The target was a phosphotransferase system HPr family protein from Electrothrix.

Target sequence: MKTVSWESTVTNPNGVHCRVAERLIKVIDEYEATVQIIDRGPPIDCTSILELLSLALVQGSRVRFTAQGLDAEQVVAAVEQVLSEPEPSEPEPHQNSPAQIQVQPEALKE

Starting binder sequence: RALYINIILLVVLKVKRVLAKLPPVPESFDIFDKEFRKISDEAIELMRELGMDGDIGDMKEDLRILKRSVRKMIRRRIKAAQ

A model of the two together, with the target as the first chain:
């Protein structure tokens, strides 16, 4: 198991609104890694859209992440891409391999 | 710009309050749908009052995504209670 920590800047013009938050959750779900945001309180799990949106992240916000798992290093680039994408509308539906669909039996218990 | 995210935050806060009152039963889906419709209508009307008419289409798509995500959370709460 690997653990990585990094900081990203939200460069999306409209910040982390619902479309961005949903994409972040879905992209992370493609990897075998638990991703959390580290702020002034308890770690915030990147599997809860309500918690992500409660952060009210605007363009220019600096966000510290941690990732733990087999794909911890790989998920870093995926997260940074989501935070820099211009207004996402429809992500490509076949980015995942079918094998990853079965990976996390308890990932989204909330 | 900042107004857009703040409107989403207001919606999220209201959704959290609705969720806190919902029992973990299937009937809560209908209750949530009705409350979310009210919350969504209020948010859209606020945007019109603030002169944000050009953003209403984007907000409607965001609210649709939020509704879907929250309904998944309700489903999990029901499953966890069984």
């Amino acid at each position: 198991m690997k653990t990585v920590s990094w900081e990203s800047t939200v460069t999306n013009p409209n910040g982390v609104h619902c479309r961005v938050a949903e994409r972040l959750i879905k992209v992370i779900d493609e990897y075998e890694a638990t991703v959390q945001i580290i702020d002034r309180g308890p770690p915030i799990d990147c599997t809860s859209i309500l918690e992500l949106l409660s952060l009210a992240l605007v363009q220019g916000s600096r966000v510290r992440f941690t990732a733990q798992g087999l794909d911890a290093e790989q998920v870093v680039a995926a997260v940074e891409q989501v935070l820099s994408e211009p207004e996402p509308s429809e992500p490509e539906p076949h980015q995942n391999s079918p094998a990853q669909i079965q990976v996390q039996p308890e990932a989204l218990k909330e | 710009r900042a107004l857009y995210i703040n409107i989403i935050l207001l919606v999220v806060l209201k959704v959290k309050r609705v969720l806190a009152k919902l029992p973990p039963v299937p009937e809560s889906f209908d209750i949530f749908d009705k409350e979310f419709r009210k919350i969504s209508d209020e948010a859209i009307e606020l945007m019109r009052e603030l002169g944000m008419d050009g953003d209403i289409g984007d907000m409607k798509e965001d609210l649709r995504i939020l509704k879907r995500s929250v309904r998944k959370m309700i489903r999990r709460r029901i499953k966890a209670a069984q």

Every structure and binding effect described here was predicted computationally, and none was measured.

## Candidate 1: Asp62Thr

In binder helix 3, Asp62 lay against the target's His17 and Cys18, hydrogen-bonded to His17 and the Arg19 backbone, and formed a salt bridge with Arg19. When the binder carried Asp62Thr, its predicted affinity fell, and the starting design remained the parent sequence. Threonine kept only the Cys18 contact, the binder shifted, and its Ile5 left the target's His17, Ala56 and Val58. A hydroxyl probably could not replace the carboxylate's network of bonds.

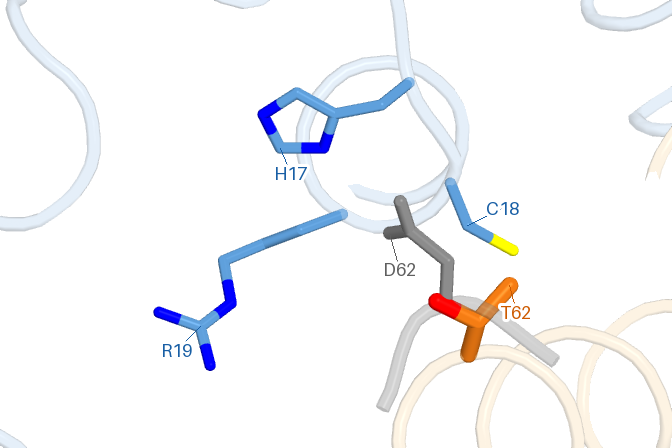
Asp62Thr, with the old side chain in gray, the new one in orange, and target His17, Cys18 and Arg19 in blue. Dashes in these pictures mark polar contacts in a single prediction; the discussion ignores those that don't recur across predictions.

## Candidate 2: Ile8Leu

Ile8, in binder helix 1, rested against the target's His17, Cys18 and Leu53. The model output for Ile8Leu was essentially unaltered binding, and the substitution was not kept. Leucine retained His17 and Cys18 but lost Leu53, suggesting that a similarly sized hydrophobic side chain could do most of the same work.

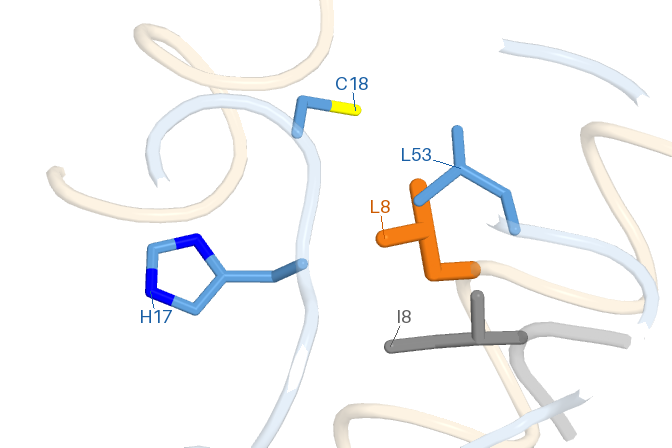
Ile8Leu beside target His17, Cys18 and Leu53.

## Candidate 3: Glu61Lys

Glu61, in binder helix 3, lay against the target's Arg19. With Glu61Lys, the binder was predicted to hold the target more firmly, and this became the parent sequence. Lysine put a positive charge near Arg19, which would ordinarily be unfavorable, while binder Asp62 gained packing against that arginine. Removing an acid next to Asp62 may have helped, but the contacts did not clearly explain the gain.

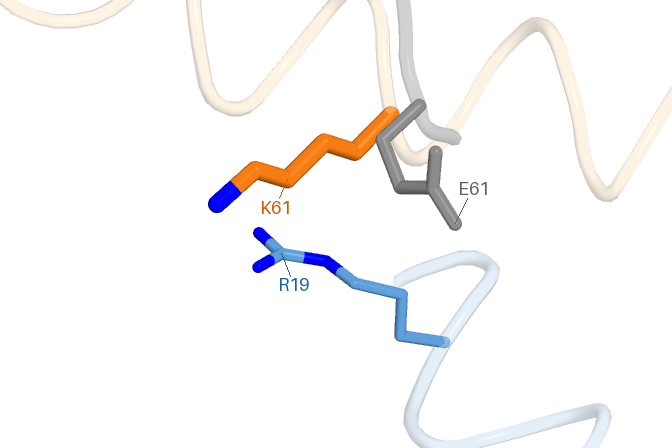
Glu61Lys beside target Arg19.

## Candidate 4: Lys16Leu

Lys16, in binder helix 1, touched the target's Leu50, formed a salt bridge with Glu51 and hydrogen-bonded to Ser54. The expected effect of Lys16Leu was neither stronger nor weaker binding, so lysine stayed. Leucine only grazed Leu50 and Ser54. The lost polar bonds apparently contributed little on balance, as is common where water competes for them.

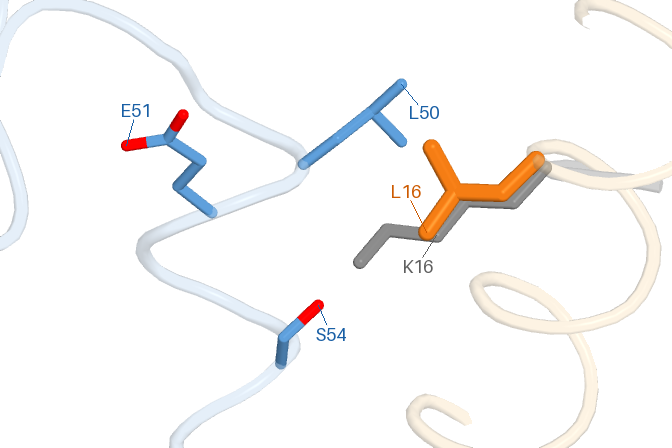
Lys16Leu with target Leu50, Glu51 and Ser54.

## Candidate 5: Tyr4His and Ile8Ala

In binder helix 1, Tyr4 and Ile8 both contacted the target's His17, and Ile8 also reached Cys18 and Leu53. The model indicated that Tyr4His with Ile8Ala greatly weakened the interface, and the pair was dropped. Neither new residue held a steady contact, the binder moved, and its Ile5 lost the target's His17, Ala56 and Val58. Reduced bulk around His17 was the likely cause, though the two effects could not be separated.

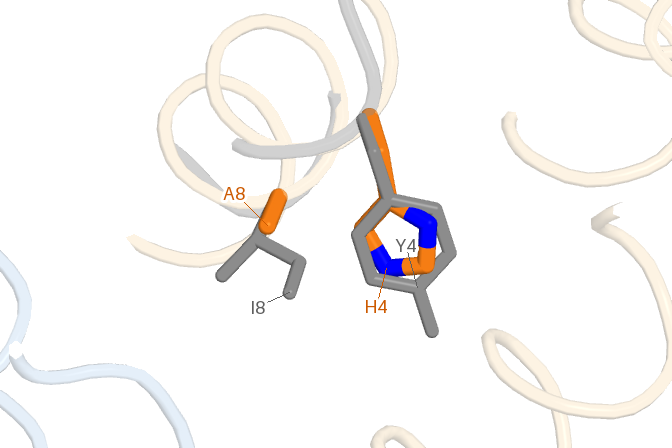
Tyr4His and Ile8Ala, with the old binder overlaid on the new pose and no target residue close enough to draw.

## Candidate 6: Arg1Asn

Arg1, in the loop at the binder's N-terminus, only brushed the target's Pro13 and Asn14. Once the binder carried Arg1Asn, its computed affinity rose, and the substitution joined Glu61Lys in the parent sequence. Asn1 formed a backbone-to-backbone hydrogen bond with Pro13. The side chain therefore probably helped indirectly, by letting the terminus settle against this target loop.

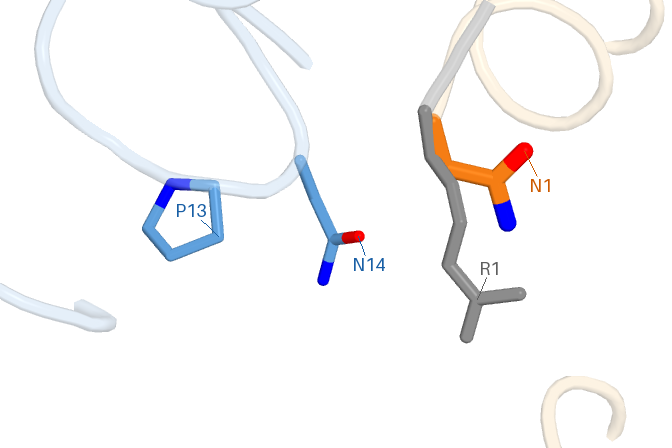
Arg1Asn beside target Pro13 and Asn14.

## Candidate 7: Asp62Trp

Binder Asp62 sat against the target's His17, Cys18 and Arg19, with its hydrogen bonds and salt bridge in place. For Asp62Trp, the model reported severely impaired binding, and aspartate was retained. The variant could not be placed reliably on the target, so its contacts were unknown. A bulky, neutral indole presumably could neither fit the site nor reproduce the carboxylate's bonds.

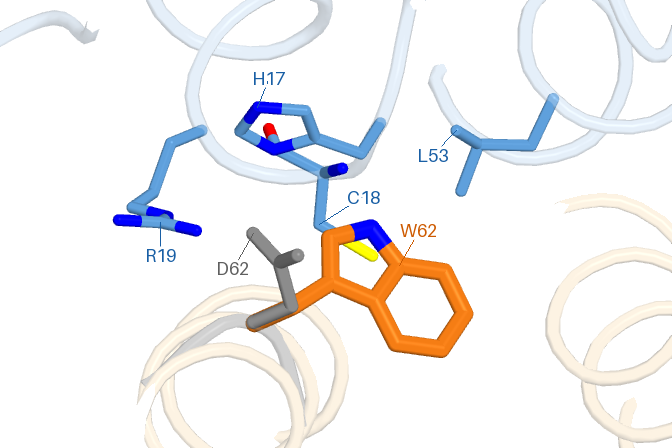
Asp62Trp laid onto the parent's pose, with target His17, Cys18, Arg19 and Leu53.

## Candidate 8: Arg64Lys

Arg64, in binder helix 3, had no lasting contact with the target. With Arg64Lys, the modelled binder held the target about as firmly, and the parent sequence was unchanged. Lysine found no steady partner either, as might be expected of a charge-preserving exchange outside the main interface.

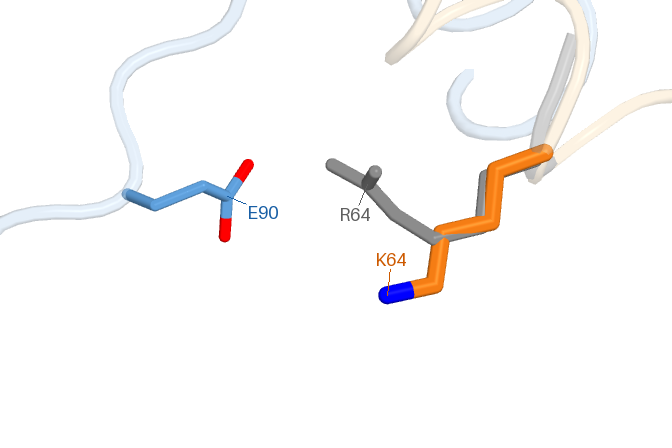
Arg64Lys with target Glu90.

## Candidate 9: Val12Tyr and Lys16Asn

In binder helix 1, Val12 nestled against the target's Leu50 and Leu53, while Lys16 engaged Leu50, Glu51 and Ser54. The predicted effect of Val12Tyr with Lys16Asn was much weaker binding, and neither was kept. Tyr12 touched Leu50 and Ser54 but not Leu53, and Asn16 had no stable contact. Binder Leu9 lost target Ser54, and binder Ile5 lost Asn14 and Gly15, although binder Tyr4 gained Asn14. Since losing the Lys16 bonds had been tolerated earlier, crowding by tyrosine seemed the likelier cause, but it was not tested alone.

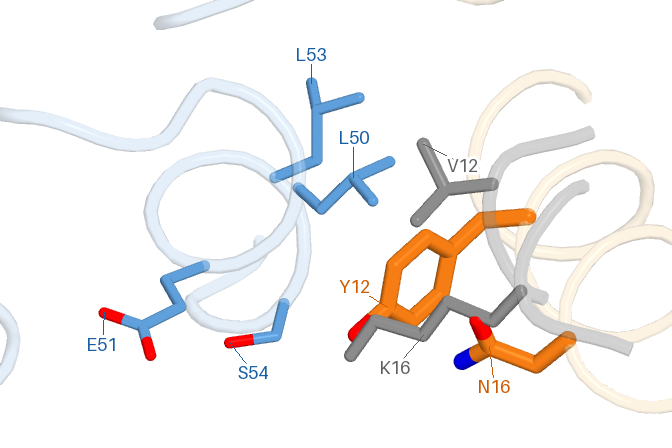
Val12Tyr and Lys16Asn with target Leu50, Glu51, Leu53 and Ser54.

## Candidate 10: Tyr4Leu and Arg68Glu

Binder Tyr4 leaned on the target's His17, and Arg68, in binder helix 3, formed a salt bridge with target Glu22. According to the model, Tyr4Leu with Arg68Glu weakened the interface, so both were discarded. Neither replacement kept a steady contact. The binder shifted, with its Ser69 and Lys72 bonding to Glu22 while its Asn1 and Ile5 lost contacts with the target's Pro13 to Gly15 stretch. Loss of the aromatic ring, charge reversal near Glu22, or both could have been responsible.

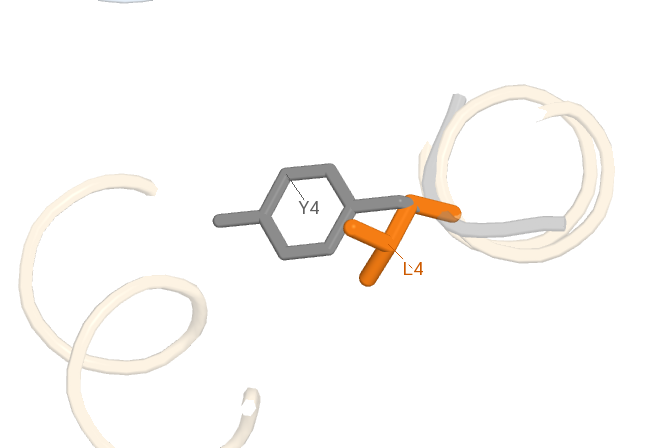
Tyr4Leu, with the old binder overlaid on the new pose and no target residue near enough to draw.

## Candidate 11: Leu66Lys

Leu66, in binder helix 3, made only glancing contact with the target's Cys18, Ile49, Leu50 and Leu53. When the binder carried Leu66Lys, its predicted affinity fell sharply, and leucine stayed. No dependable bound arrangement emerged. Light as its contacts were, Leu66 faced a hydrophobic patch, where burying a charge would probably be costly.

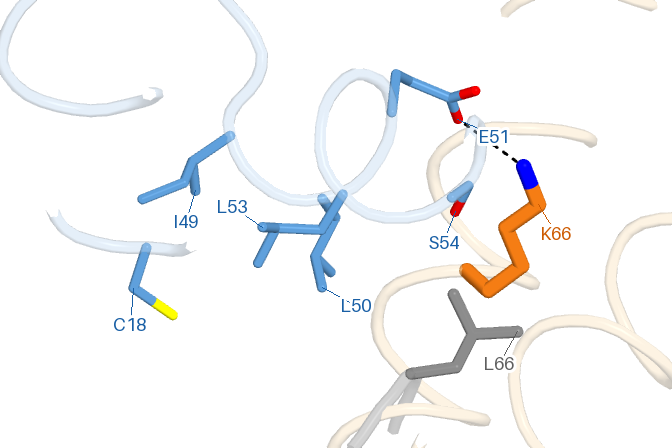
Leu66Lys with target Cys18, Ile49, Leu50, Glu51, Leu53 and Ser54.

## Candidate 12: Leu19Ile

Leu19, in binder helix 1, just reached the target's Leu50. The model output for Leu19Ile showed binding largely unaltered, and the substitution was not adopted. Isoleucine skimmed Leu50 in the same way, suggesting that branching mattered little at this edge of the interface.

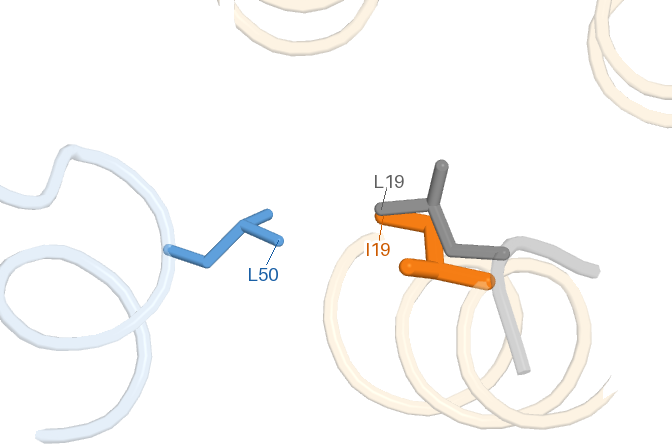
Leu19Ile beside target Leu50.

## Candidate 13: Lys61Leu

Binder Lys61 held its positive charge close to the target's Arg19. With Lys61Leu, the binder was expected to hold the target about as firmly, so lysine remained. Leucine lay against Arg19 with no charge conflict. This suggested that the earlier gain at this position owed more to removing glutamate than to adding lysine.

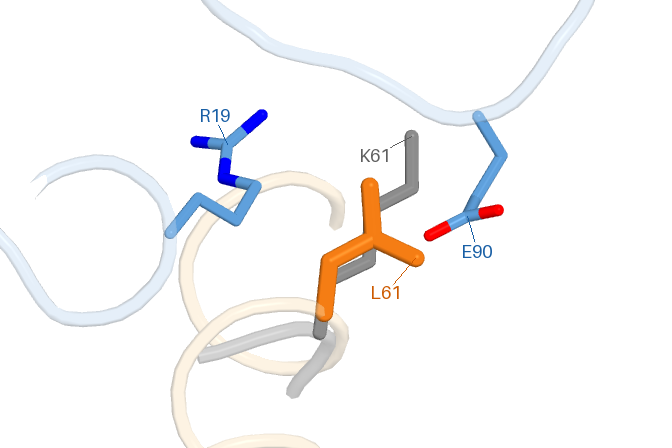
Lys61Leu with target Arg19 and Glu90.

## Candidate 14: Asn1Leu

The backbone of binder Asn1 was hydrogen-bonded to that of target Pro13. The computed effect of Asn1Leu was weaker binding, and asparagine was kept. Leucine rested on the target's Pro13 and Asn14 without the hydrogen bond, and binder Ile5 lost Asn14 and Gly15. The hydrophobic side chain may have seated the terminus less favorably against the loop.

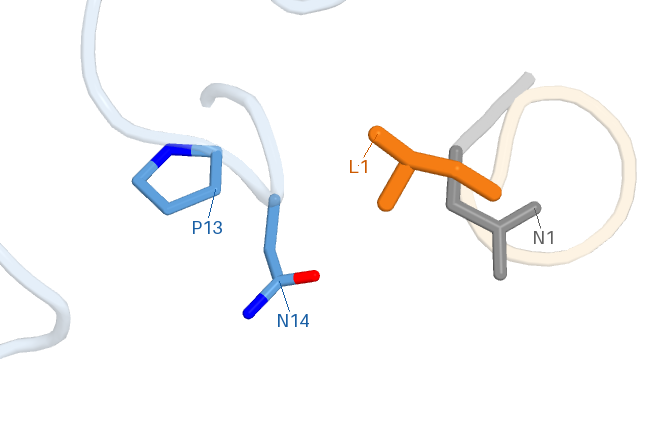
Asn1Leu beside target Pro13 and Asn14.

## Candidate 15: Lys16Glu and Lys67His

Binder Lys16 paired with the target's Glu51 and contacted Leu50 and Ser54, whereas Lys67, in binder helix 3, had no regular target partner. The model indicated that Lys16Glu with Lys67His weakened the interface, and the parent sequence stood. Glu16 only brushed Leu50 and Ser54, and His67 remained unengaged. Given that neutral leucine had been tolerated at position 16, repulsion from Glu51 was a plausible cause, although an effect of His67 could not be excluded.

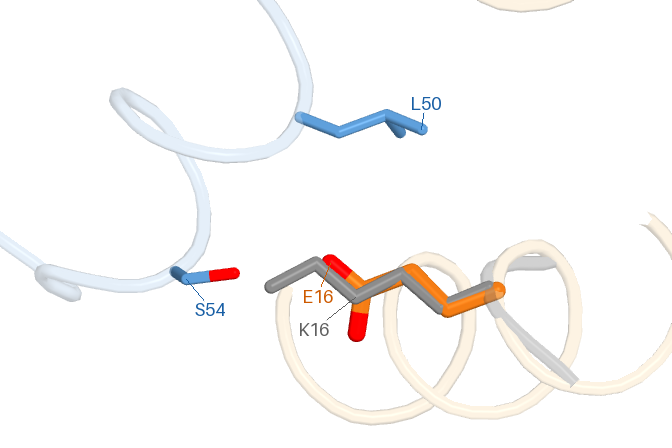
Lys16Glu with target Leu50 and Ser54, the old binder overlaid on the new pose.

## Candidate 16: Ile65Val and Ser69His

In binder helix 3, Ile65 lay against the target's Cys18, Arg19 and Glu22, and Ser69 touched Ile49. When the binder carried Ile65Val and Ser69His, its predicted affinity rose, and both entered the parent sequence. Val65 kept Cys18 and Glu22, while His69 spanned Ile49 and Glu22 and hydrogen-bonded to the latter. Binder Lys61 gained packing against Arg19 as binder Asp58 lost it. Histidine's longer reach may have helped, perhaps with valine making room, but neither substitution was tested alone.

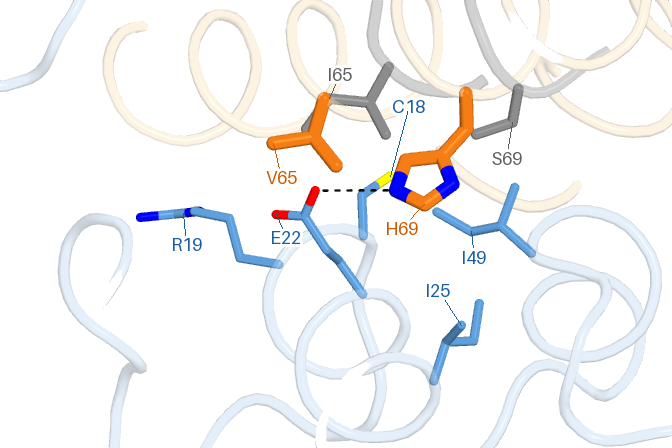
Ile65Val and Ser69His with target Cys18, Arg19, Glu22, Ile25 and Ile49.

## Candidate 17: Asp62Met

Binder Asp62 now hydrogen-bonded to the target's His17 and the backbones of Cys18 and Arg19, alongside its Arg19 salt bridge. For Asp62Met, the model reported greatly impaired binding, and the substitution was rejected. Methionine touched only Cys18 and the binder moved, its Tyr4 losing target His17 and its Ile5 losing Gly15 and His17. The carboxylate's bonds apparently helped keep helix 1 in position too.

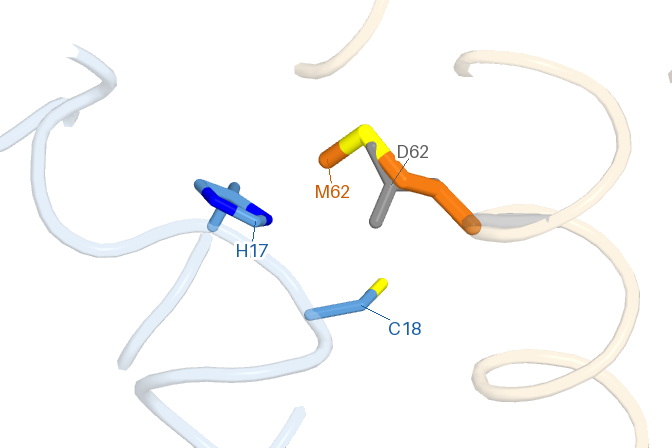
Asp62Met with target His17 and Cys18, the old binder overlaid on the new pose.

## Candidate 18: Asp62Ile

Binder Asp62 still made the same polar network with the target's His17, Cys18 and Arg19. With Asp62Ile, the binder was predicted to hold the target far less firmly, and aspartate stayed. The model could not settle on a trustworthy placement. A branched hydrocarbon would probably leave the target's backbone amides and the Arg19 charge without this partner.

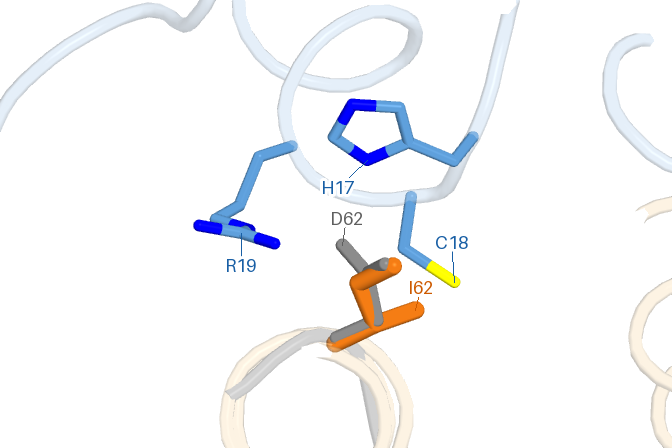
Asp62Ile laid onto the parent's pose, with target His17, Cys18 and Arg19.

## Candidate 19: Tyr4Trp

Tyr4, in binder helix 1, rested on the target's His17. The expected effect of Tyr4Trp was binding that was neither clearly stronger nor weaker, so tyrosine was retained. Tryptophan kept His17 and added target Asn14, while binder Ile8 lost its His17 contact. The gain and loss may have offset each other.

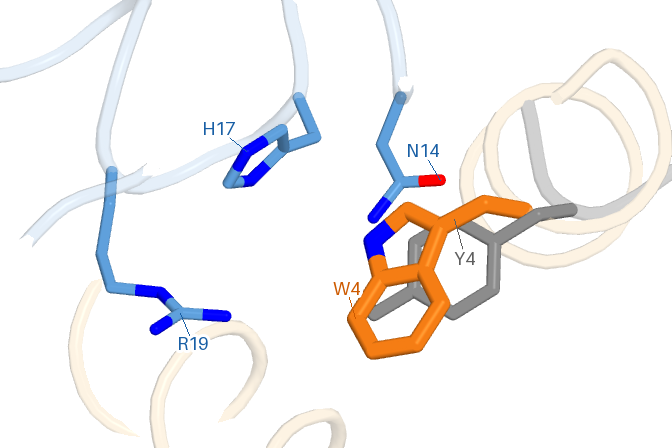
Tyr4Trp with target Asn14, His17 and Arg19.

## What the predictions favored

The best design was candidate 16, which carried Arg1Asn, Glu61Lys, Ile65Val and Ser69His. Its interface was modelled with confidence, and its predicted binding was far better than that of the start.

Final binder sequence: NALYINIILLVVLKVKRVLAKLPPVPESFDIFDKEFRKISDEAIELMRELGMDGDIGDMKKDLRVLKRHVRKMIRRRIKAAQ

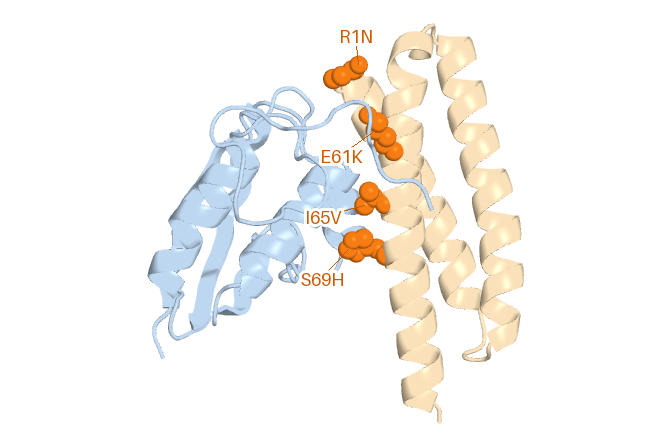
The final complex, with the target in pale blue, the binder in pale orange and side chains that differ from the start as orange spheres.

Most clearly, the predictions favored aspartate at binder position 62, bonded to the target's His17, Cys18 and Arg19. Threonine did worse there, and tryptophan, methionine and isoleucine far worse. They also favored hydrophobic cover, with binder Tyr4, Ile5 and Ile8 around target His17, and binder Val12, Val15, Leu66, Val70 and Met73 facing the target's Ile49, Leu50 and Leu53 patch. Position 4 accepted another large aromatic and position 8 accepted leucine.

At the binder's edges, the predictions preferred asparagine at position 1, lysine or leucine over glutamate at 61, and Val65 together with His69 beside target Glu22. Leucine at 16, isoleucine at 19 and lysine at 64 made little difference.

Besides replacing Asp62, the clearest change to avoid was lysine at binder position 66. Paired substitutions argued less directly against smaller side chains at 4 and 8, a bulky one at 12, and acids at 16 and 68, opposite the target's Glu51 and Glu22.